Shaping an antibody against a RelE/ParE family toxin

The target, a type II toxin-antitoxin RelE/ParE family toxin from unclassified Candidatus Omnitrophota, or possibly one domain of it: MSYDIRYPTPRLKKYFDEFLQKSILHKNQRKKIVDEVDALRSTPRPFHKKGFTEIKPPMPASYHLAEYRLRIGDYRVLYNVDDKQKIVWILDIRIRAEKTYK

The starting antibody Fv, numbered sequentially along each chain: VH: EVQLVESGGGLVKPGGSLRLSCAASGFTLSSSLMNWVRQAPGKGLEWVGRINSAGYGFPTDYAAPVKGRFTISRDDSKNTLYLQMNSLKSEDTAVYYCTTVGMSDDETTLKSYWGQGTLVTVSS VL: QSVLTQPPSVSGAPGQRVTISCTGSSSIIVIPPFGYWYQQLPGTAPKLIIYGSNNRASGVPDRFSASKSGPSASLAITGLQAEDEADYYCQSYFSFGDVSTVFGTGTKVTVL

Modelled complex:
Amino acid sequence: MSYDIRYPTPRLKKYFDEFLQKSILHKNQRKKIVDEVDALRSTPRPFHKKGFTEIKPPMPASYHLAEYRLRIGDYRVLYNVDDKQKIVWILDIRIRAEKTYK
Amino acid sequence: EVQLVESGGGLVKPGGSLRLSCAASGFTLSSSLMNWVRQAPGKGLEWVGRINSAGYGFPTDYAAPVKGRFTISRDDSKNTLYLQMNSLKSEDTAVYYCTTVGMSDDETTLKSYWGQGTLVTVSS
Amino acid sequence: QSVLTQPPSVSGAPGQRVTISCTGSSSIIVIPPFGYWYQQLPGTAPKLIIYGSNNRASGVPDRFSASKSGPSASLAITGLQAEDEADYYCQSYFSFGDVSTVFGTGTKVTVL
């Protein structure tokens, strides 16, 4: 385990946790999202996973631009990686087909 | 075309209040993260604060010098962003811009959108 | 307070390369990607030119590029032209309590 999972603000962490509790219907889906996010600690760019995308160019997310997306079922987790500091920054979680800009 | 137009600037005495508006056209404000940025005459850019969209519960963030005195709000039905400025100080004298970042028309790159700015002068 | 420090001015002759540094204080954690860059021509609103490490905004010529080395980001302008004479600002996002973002102190580019 070499990367730390962080959220830019306590408010974004709270939003993420509430999204998991309120917007995800099944306990198994919630656990899968938690497990796949946690797996980023050892594999921040899981390029062999079908749900992994490097977003080029980066897209707007909640507070910043997102460079990576991990699709987990009907949901997407947006994040960035700082290799020098060994941090994975969780920026957003969304349901599919949801857009946050025009 | 996307346009942002600020209004409501003017001369106000220290301790006074002023409300700025930012009217958006050519896009729907309701999904956008909106910022206020100011620039004192002859000085650099200073981030003032921001408001996110309804999907996140309209959270706001403010720069330290204005926290507690300024309030950002939005009325998505009017496609308008607001900045309520209270307890104004001479240090608040600046041109105030509303701004956002969005996809270009070809959806391959980002573009910033800025209003023309509105001047607020705080002077006794 | 969080500060992004830039040199007050840089200059170069037409056709030359100039660089503008943007350095945060060591006590803050910058959230990548680092390297939003804005150009402000005299009497106009700022315009985004670089975002997310080294992506050019719509309509920005390829002689503008950006890089990062440790805690510092840099904007490079190659093939310097008279119309590049402007003020340039970096911007970054930080994890410091609540969300914080700041602009750099600004750099005037002069074309000799």

The site centres on a target loop running from P57 to L65, largely nonpolar and carrying Y63 and H64. Around it lie basic R11 and R94, acidic E67 and D92, and aromatic Y15 and W89. Antibody residues are always marked heavy-chain or light-chain; all others are the target's. Structures and effects alike come from computation, with no experiment behind them.

1. What comes of heavy-chain G55R with light-chain P33F+N55Y+F94D? The combination is expected to help, and becomes the working design. In CDR-L2, light-chain Y55 extends the contact with P57 to P58, plausibly because aromatic rings sit well on prolines. Heavy-chain R55 lies against R94 despite their shared charge. Light-chain F33 gives up the proline's contacts with H64, L65 and E67, and light-chain position 94 stays out of contact. No single substitution can take the credit.

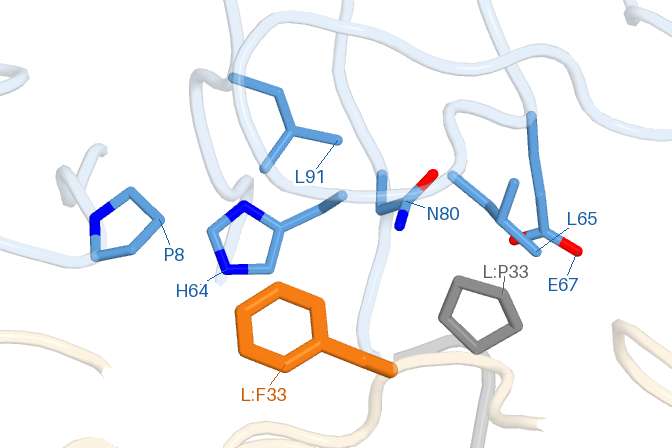
Light-chain P33F near H64, L65 and E67, with the old side chain gray, the new one orange and target residues blue. These views use one predicted model apiece and draw its polar contacts as dashes; the description keeps to bonds found in a majority of the models.

2. How does heavy-chain L33A with light-chain F33Y+Y93R fare? It is a far poorer predicted binder. In CDR-H1, alanine no longer reaches Y63 as leucine did. In CDR-L3, arginine hydrogen-bonds to H64 but drops the tyrosine's bond to the Y63 backbone. Light-chain position 33 makes no lasting contact either way. Loosening two holds on Y63 may be the cost.

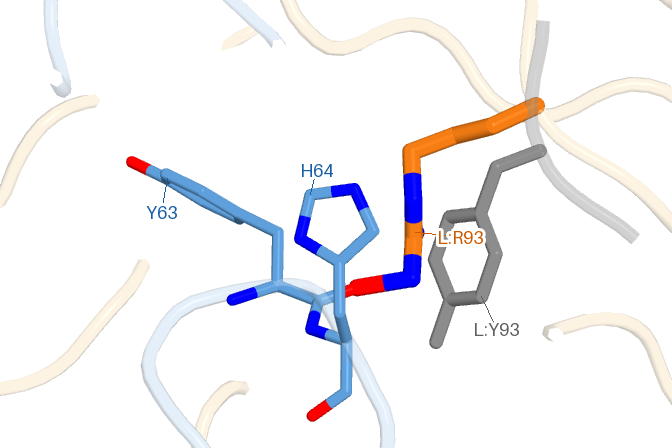
Light-chain Y93R beside Y63 and H64.

3. What about heavy-chain R50E+R55K with light-chain Y36E? These substitutions are expected to hurt badly. The complex cannot be placed with confidence, so the new contacts are unknown. Glutamate might seem a natural neighbour for R11, but heavy-chain R50 also rests on Y63, and light-chain Y36 on L65. Short, charged side chains may replace that packing poorly.

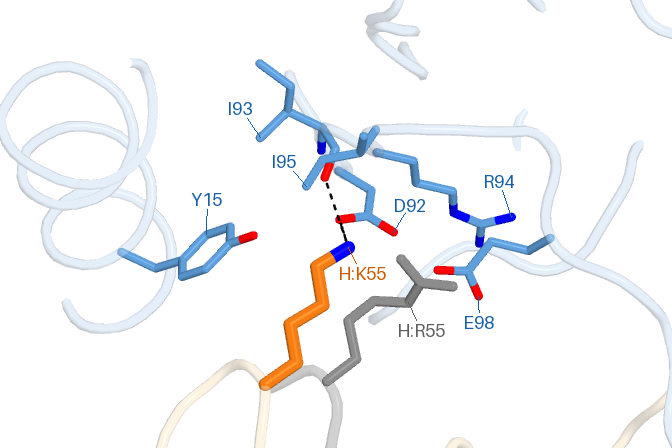
Heavy-chain R55K with Y15, D92 and R94.

4. Where does heavy-chain L110G with light-chain Y51Q lead? To a much poorer predicted binder. Glycine removes the CDR-H3 side chain that covered P60 and L65. Glutamine only grazes P58 and L65, where the framework tyrosine lay against P57 and L65. Both changes strip cover from the nonpolar loop, a likely reason for the loss.

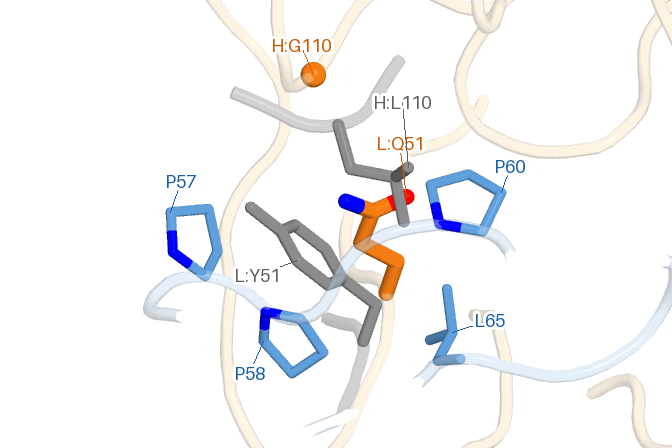
Light-chain Y51Q and heavy-chain L110G around P57, P58, P60 and L65.

5. What does light-chain S53K+Y93N do? The pair is expected to help and is carried forward. The CDR-L2 serine made no steady contact, whereas lysine reaches E67 and forms a salt bridge. Light-chain N93 loses the ring's packing on H64, but keeps the bond to the Y63 backbone and bonds to H64 through its own backbone. Either substitution could account for the gain.

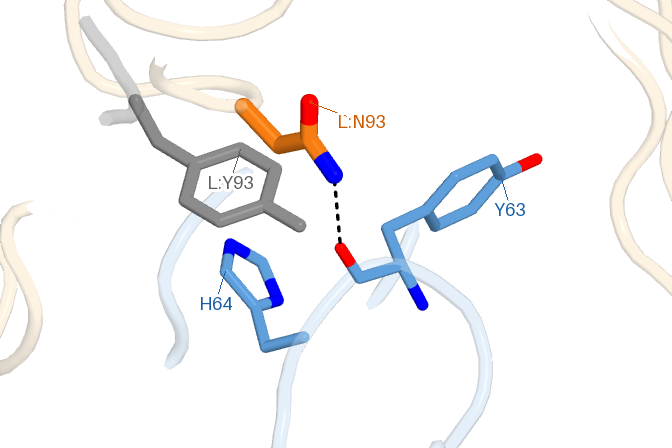
Light-chain Y93N beside Y63 and H64.

6. And heavy-chain V101K with light-chain Y36K? This candidate is a poorer predicted binder. Heavy-chain position 101 loses a marginal touch on P60. In CDR-L1, lysine only brushes L65, which tyrosine packed against, and light-chain I31 lets go of P8 and W89. A charged chain is probably a poor stand-in for a ring next to leucine.

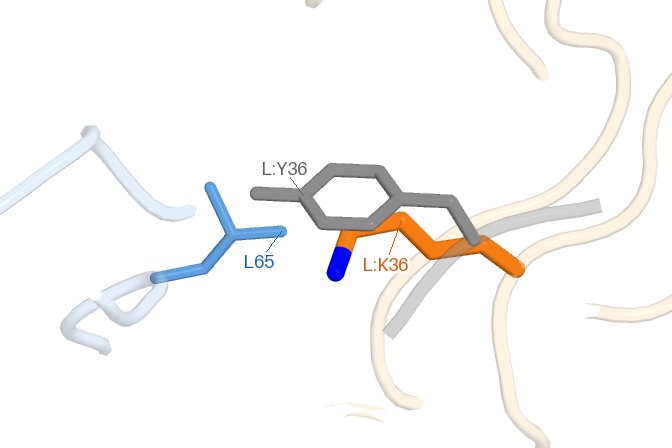
Light-chain Y36K beside L65.

7. How does the target take heavy-chain L33F+L110F with light-chain Y55K? The set is expected to hurt considerably. Both phenylalanines keep the leucines' partners, and heavy-chain F33 adds S62. However, light-chain K55 leaves P58, light-chain K53 stops packing on E67, and heavy-chain N52 loses its bond to the S62 backbone. The larger rings may nudge their neighbours, though the lost tyrosine could matter as much.

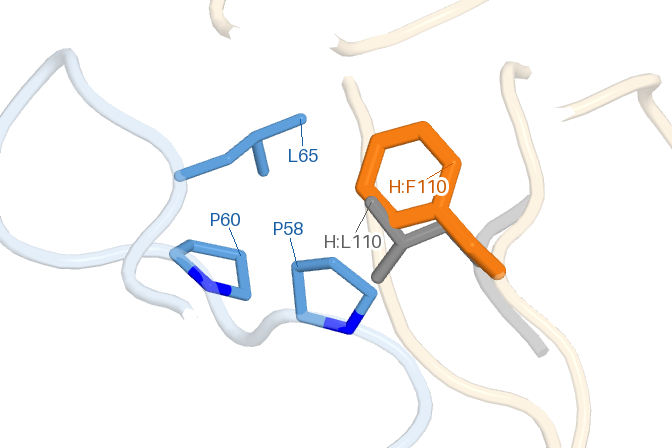
Heavy-chain L110F with P58, P60 and L65.

8. What follows from heavy-chain L110I with light-chain F34L+V99P? A better predicted binder, which becomes the working design. Heavy-chain I110 keeps P60 and L65. Light-chain L34 now nestles against P58, L65 and E67, and light-chain P99 against T9 and R11, where neither predecessor had a steady partner in the previous design. Heavy-chain M103 also gains M59 and P60. Shape, more than size, seems to improve the fit.

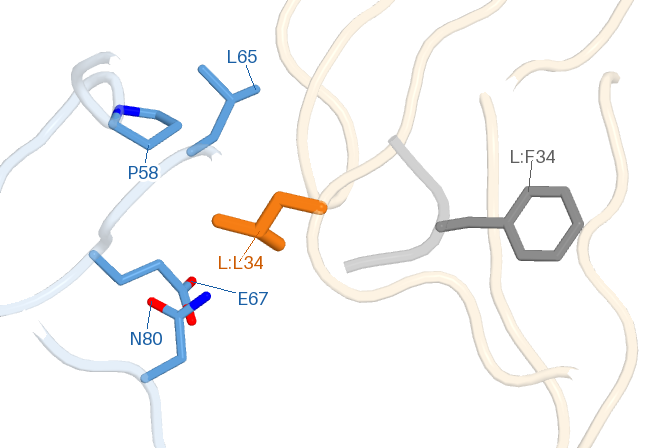
Light-chain F34L near P58, L65 and E67, with the old binder laid onto the new pose.

9. What happens with heavy-chain G102D+T108K and light-chain Y36N? They are expected to hurt a great deal. The two CDR-H3 positions remain at the fringe, near P60 and P57. Light-chain N36 loses L65, and nearby light-chain L34 comes away from P58, L65 and E67. The tyrosine may support this whole patch, although the new charges cannot be cleared of blame.

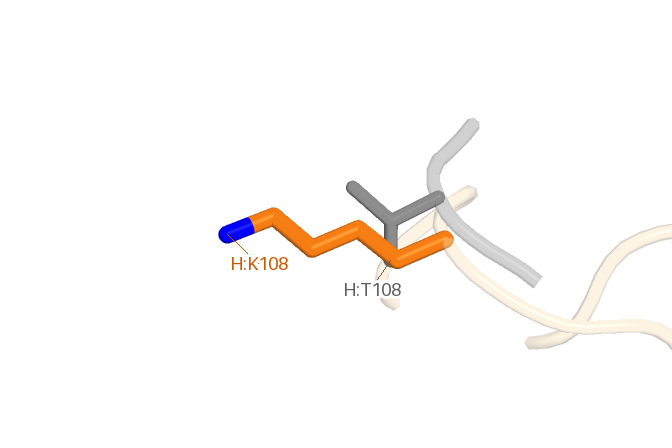
Heavy-chain T108K, with no target residue close enough to be drawn.

10. How does heavy-chain P59D with light-chain P99W compare? It is the poorer predicted binder. Aspartate adds a salt bridge to the existing contact with R11, and tryptophan exchanges T9 and R11 for P8, Y63, H64, W89 and L91. But the antibody shifts, and heavy-chain N52 loses both S62 and Y63. The attractive new contacts apparently fail to repay the disturbance.

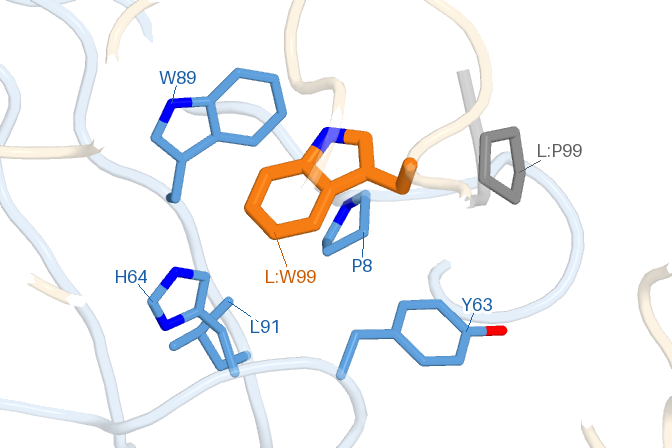
Light-chain P99W among P8, Y63, H64, W89 and L91, with the old binder laid onto the new pose.

11. What of heavy-chain R55K with light-chain L34R+Y51P+P99I? The result is a far poorer predicted binder. In a shifted pose, heavy-chain K55 gains a salt bridge to D92, and light-chain I99 trades R11 for Y63. Light-chain R34 and P51 all but abandon the patch around P58 and L65, and heavy-chain I110 loses P60. That lost packing probably outweighs the ion pair.

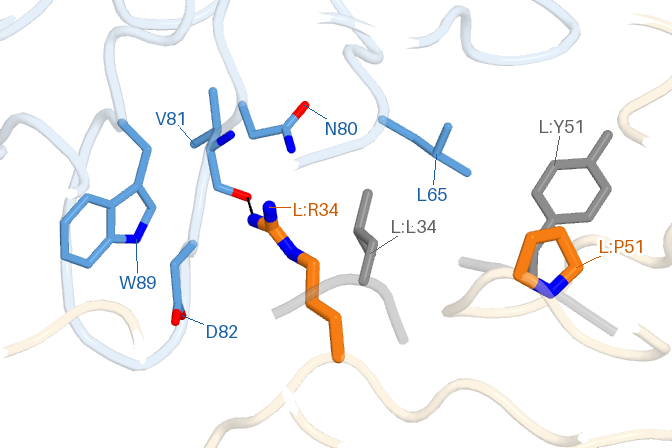
Light-chain L34R+Y51P with L65, N80, D82 and W89, the old binder laid onto the new pose.

12. What is the effect of heavy-chain N52D+T108S? The pair is expected to hurt. In CDR-H2, asparagine bonded to the S62 backbone and leaned on Y63. Aspartate still bonds to S62, but loses both original contacts, perhaps because it cannot donate a hydrogen bond as an amide can. Heavy-chain position 108 skims P57 as before, while heavy-chain I110 slips off L65.

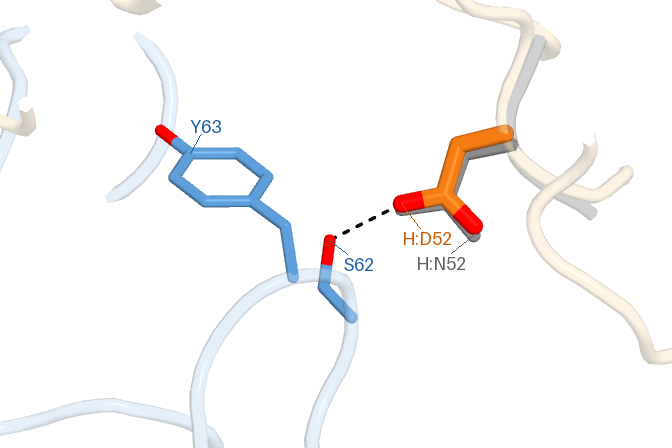
Heavy-chain N52D beside S62 and Y63.

13. Where do heavy-chain Y56R+P59T and light-chain Y51E leave the design? They are expected to hurt severely, and no reliable arrangement of the complex emerges. Heavy-chain Y56 had packed on Y15, S62 and D92 while hydrogen-bonding to D92. Heavy-chain P59 had rested on R11, and light-chain Y51 on P57, P58 and L65. Exchanging two well-seated rings for charges is a plausible cause.

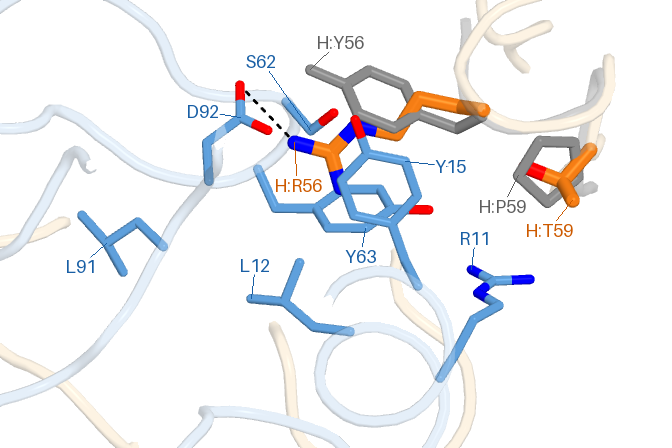
Heavy-chain Y56R+P59T with R11, Y15, S62 and D92.

14. How about heavy-chain R55D+I110R with light-chain L34I+Y51W? This is a much poorer predicted binder. Light-chain W51 keeps all the tyrosine's partners, but light-chain I34 holds none of the leucine's. Heavy-chain R110 retains P60 and loses L65. Heavy-chain D55 leaves R94 instead of pairing with it, so opposite charge alone does not secure a contact.

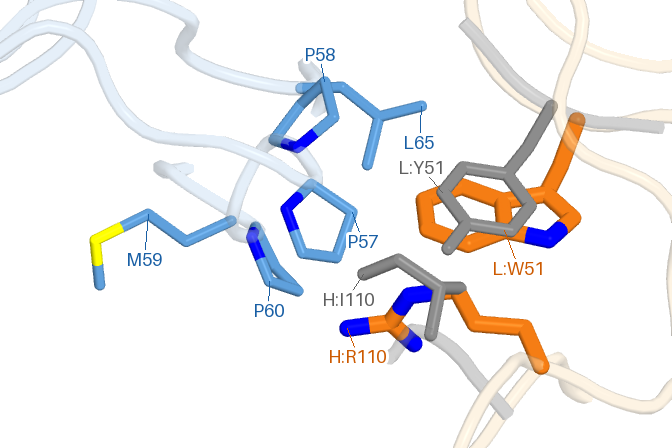
Light-chain Y51W and heavy-chain I110R along P57, P58, M59, P60 and L65.

15. What results from heavy-chain R50M with light-chain F33D+L34I+G97L? The substitutions are expected to hurt greatly. Methionine keeps Y63 and removes the like charge near R11. However, light-chain F33, which by now lies against P8, H64 and W89, becomes an aspartate close to acidic E67. Light-chain I34 again loses its patch, and light-chain L97 loses the glycine's faint touch on P8 to P10. Lost packing and new repulsion probably combine.

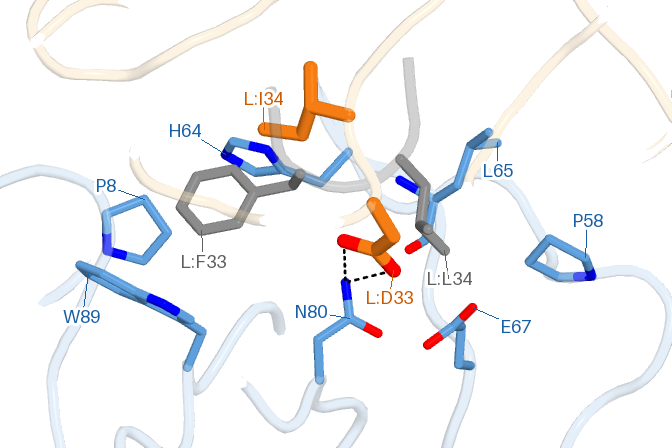
Light-chain F33D+L34I with P8, P58, H64, L65, E67 and W89.

The best design is candidate 8, a far better predicted binder than the start, with a confidently modelled interface. It carries heavy-chain G55R+L110I and light-chain P33F+F34L+S53K+N55Y+Y93N+F94D+V99P.

Its sequences: VH: EVQLVESGGGLVKPGGSLRLSCAASGFTLSSSLMNWVRQAPGKGLEWVGRINSARYGFPTDYAAPVKGRFTISRDDSKNTLYLQMNSLKSEDTAVYYCTTVGMSDDETTIKSYWGQGTLVTVSS VL: QSVLTQPPSVSGAPGQRVTISCTGSSSIIVIPFLGYWYQQLPGTAPKLIIYGKNYRASGVPDRFSASKSGPSASLAITGLQAEDEADYYCQSNDSFGDPSTVFGTGTKVTVL

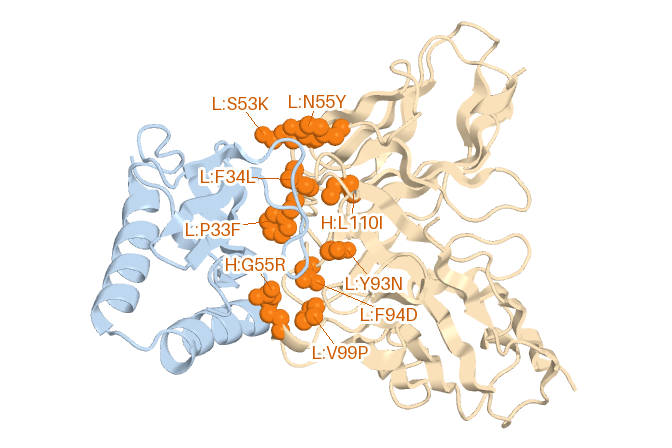
The final complex, with the target pale blue, the binder pale orange and side chains that differ from the start as orange spheres.

What does this target want? Since every candidate combines substitutions, the lessons are inferences. Above all, the predictions favor close nonpolar cover of P57 to L65: tyrosines at light-chain 36, 51 and 55, leucine at light-chain 34, methionine at heavy-chain 103, and isoleucine or leucine at heavy-chain 110. Heavy-chain L33 and R50 cradle Y63, while light-chain F33 meets P8, H64 and W89, and light-chain P99 meets T9 and R11.

Around this core, they favor well-placed polar groups: asparagines at heavy-chain 52 and light-chain 93 for the loop's backbone, tyrosine at heavy-chain 56 for D92, and light-chain K53 and heavy-chain D61 for salt bridges with E67 and R11. They disfavor shrinking or charging the packing residues, placing an acid beside E67, and pursuing extra bulk or salt bridges at the expense of the existing fit.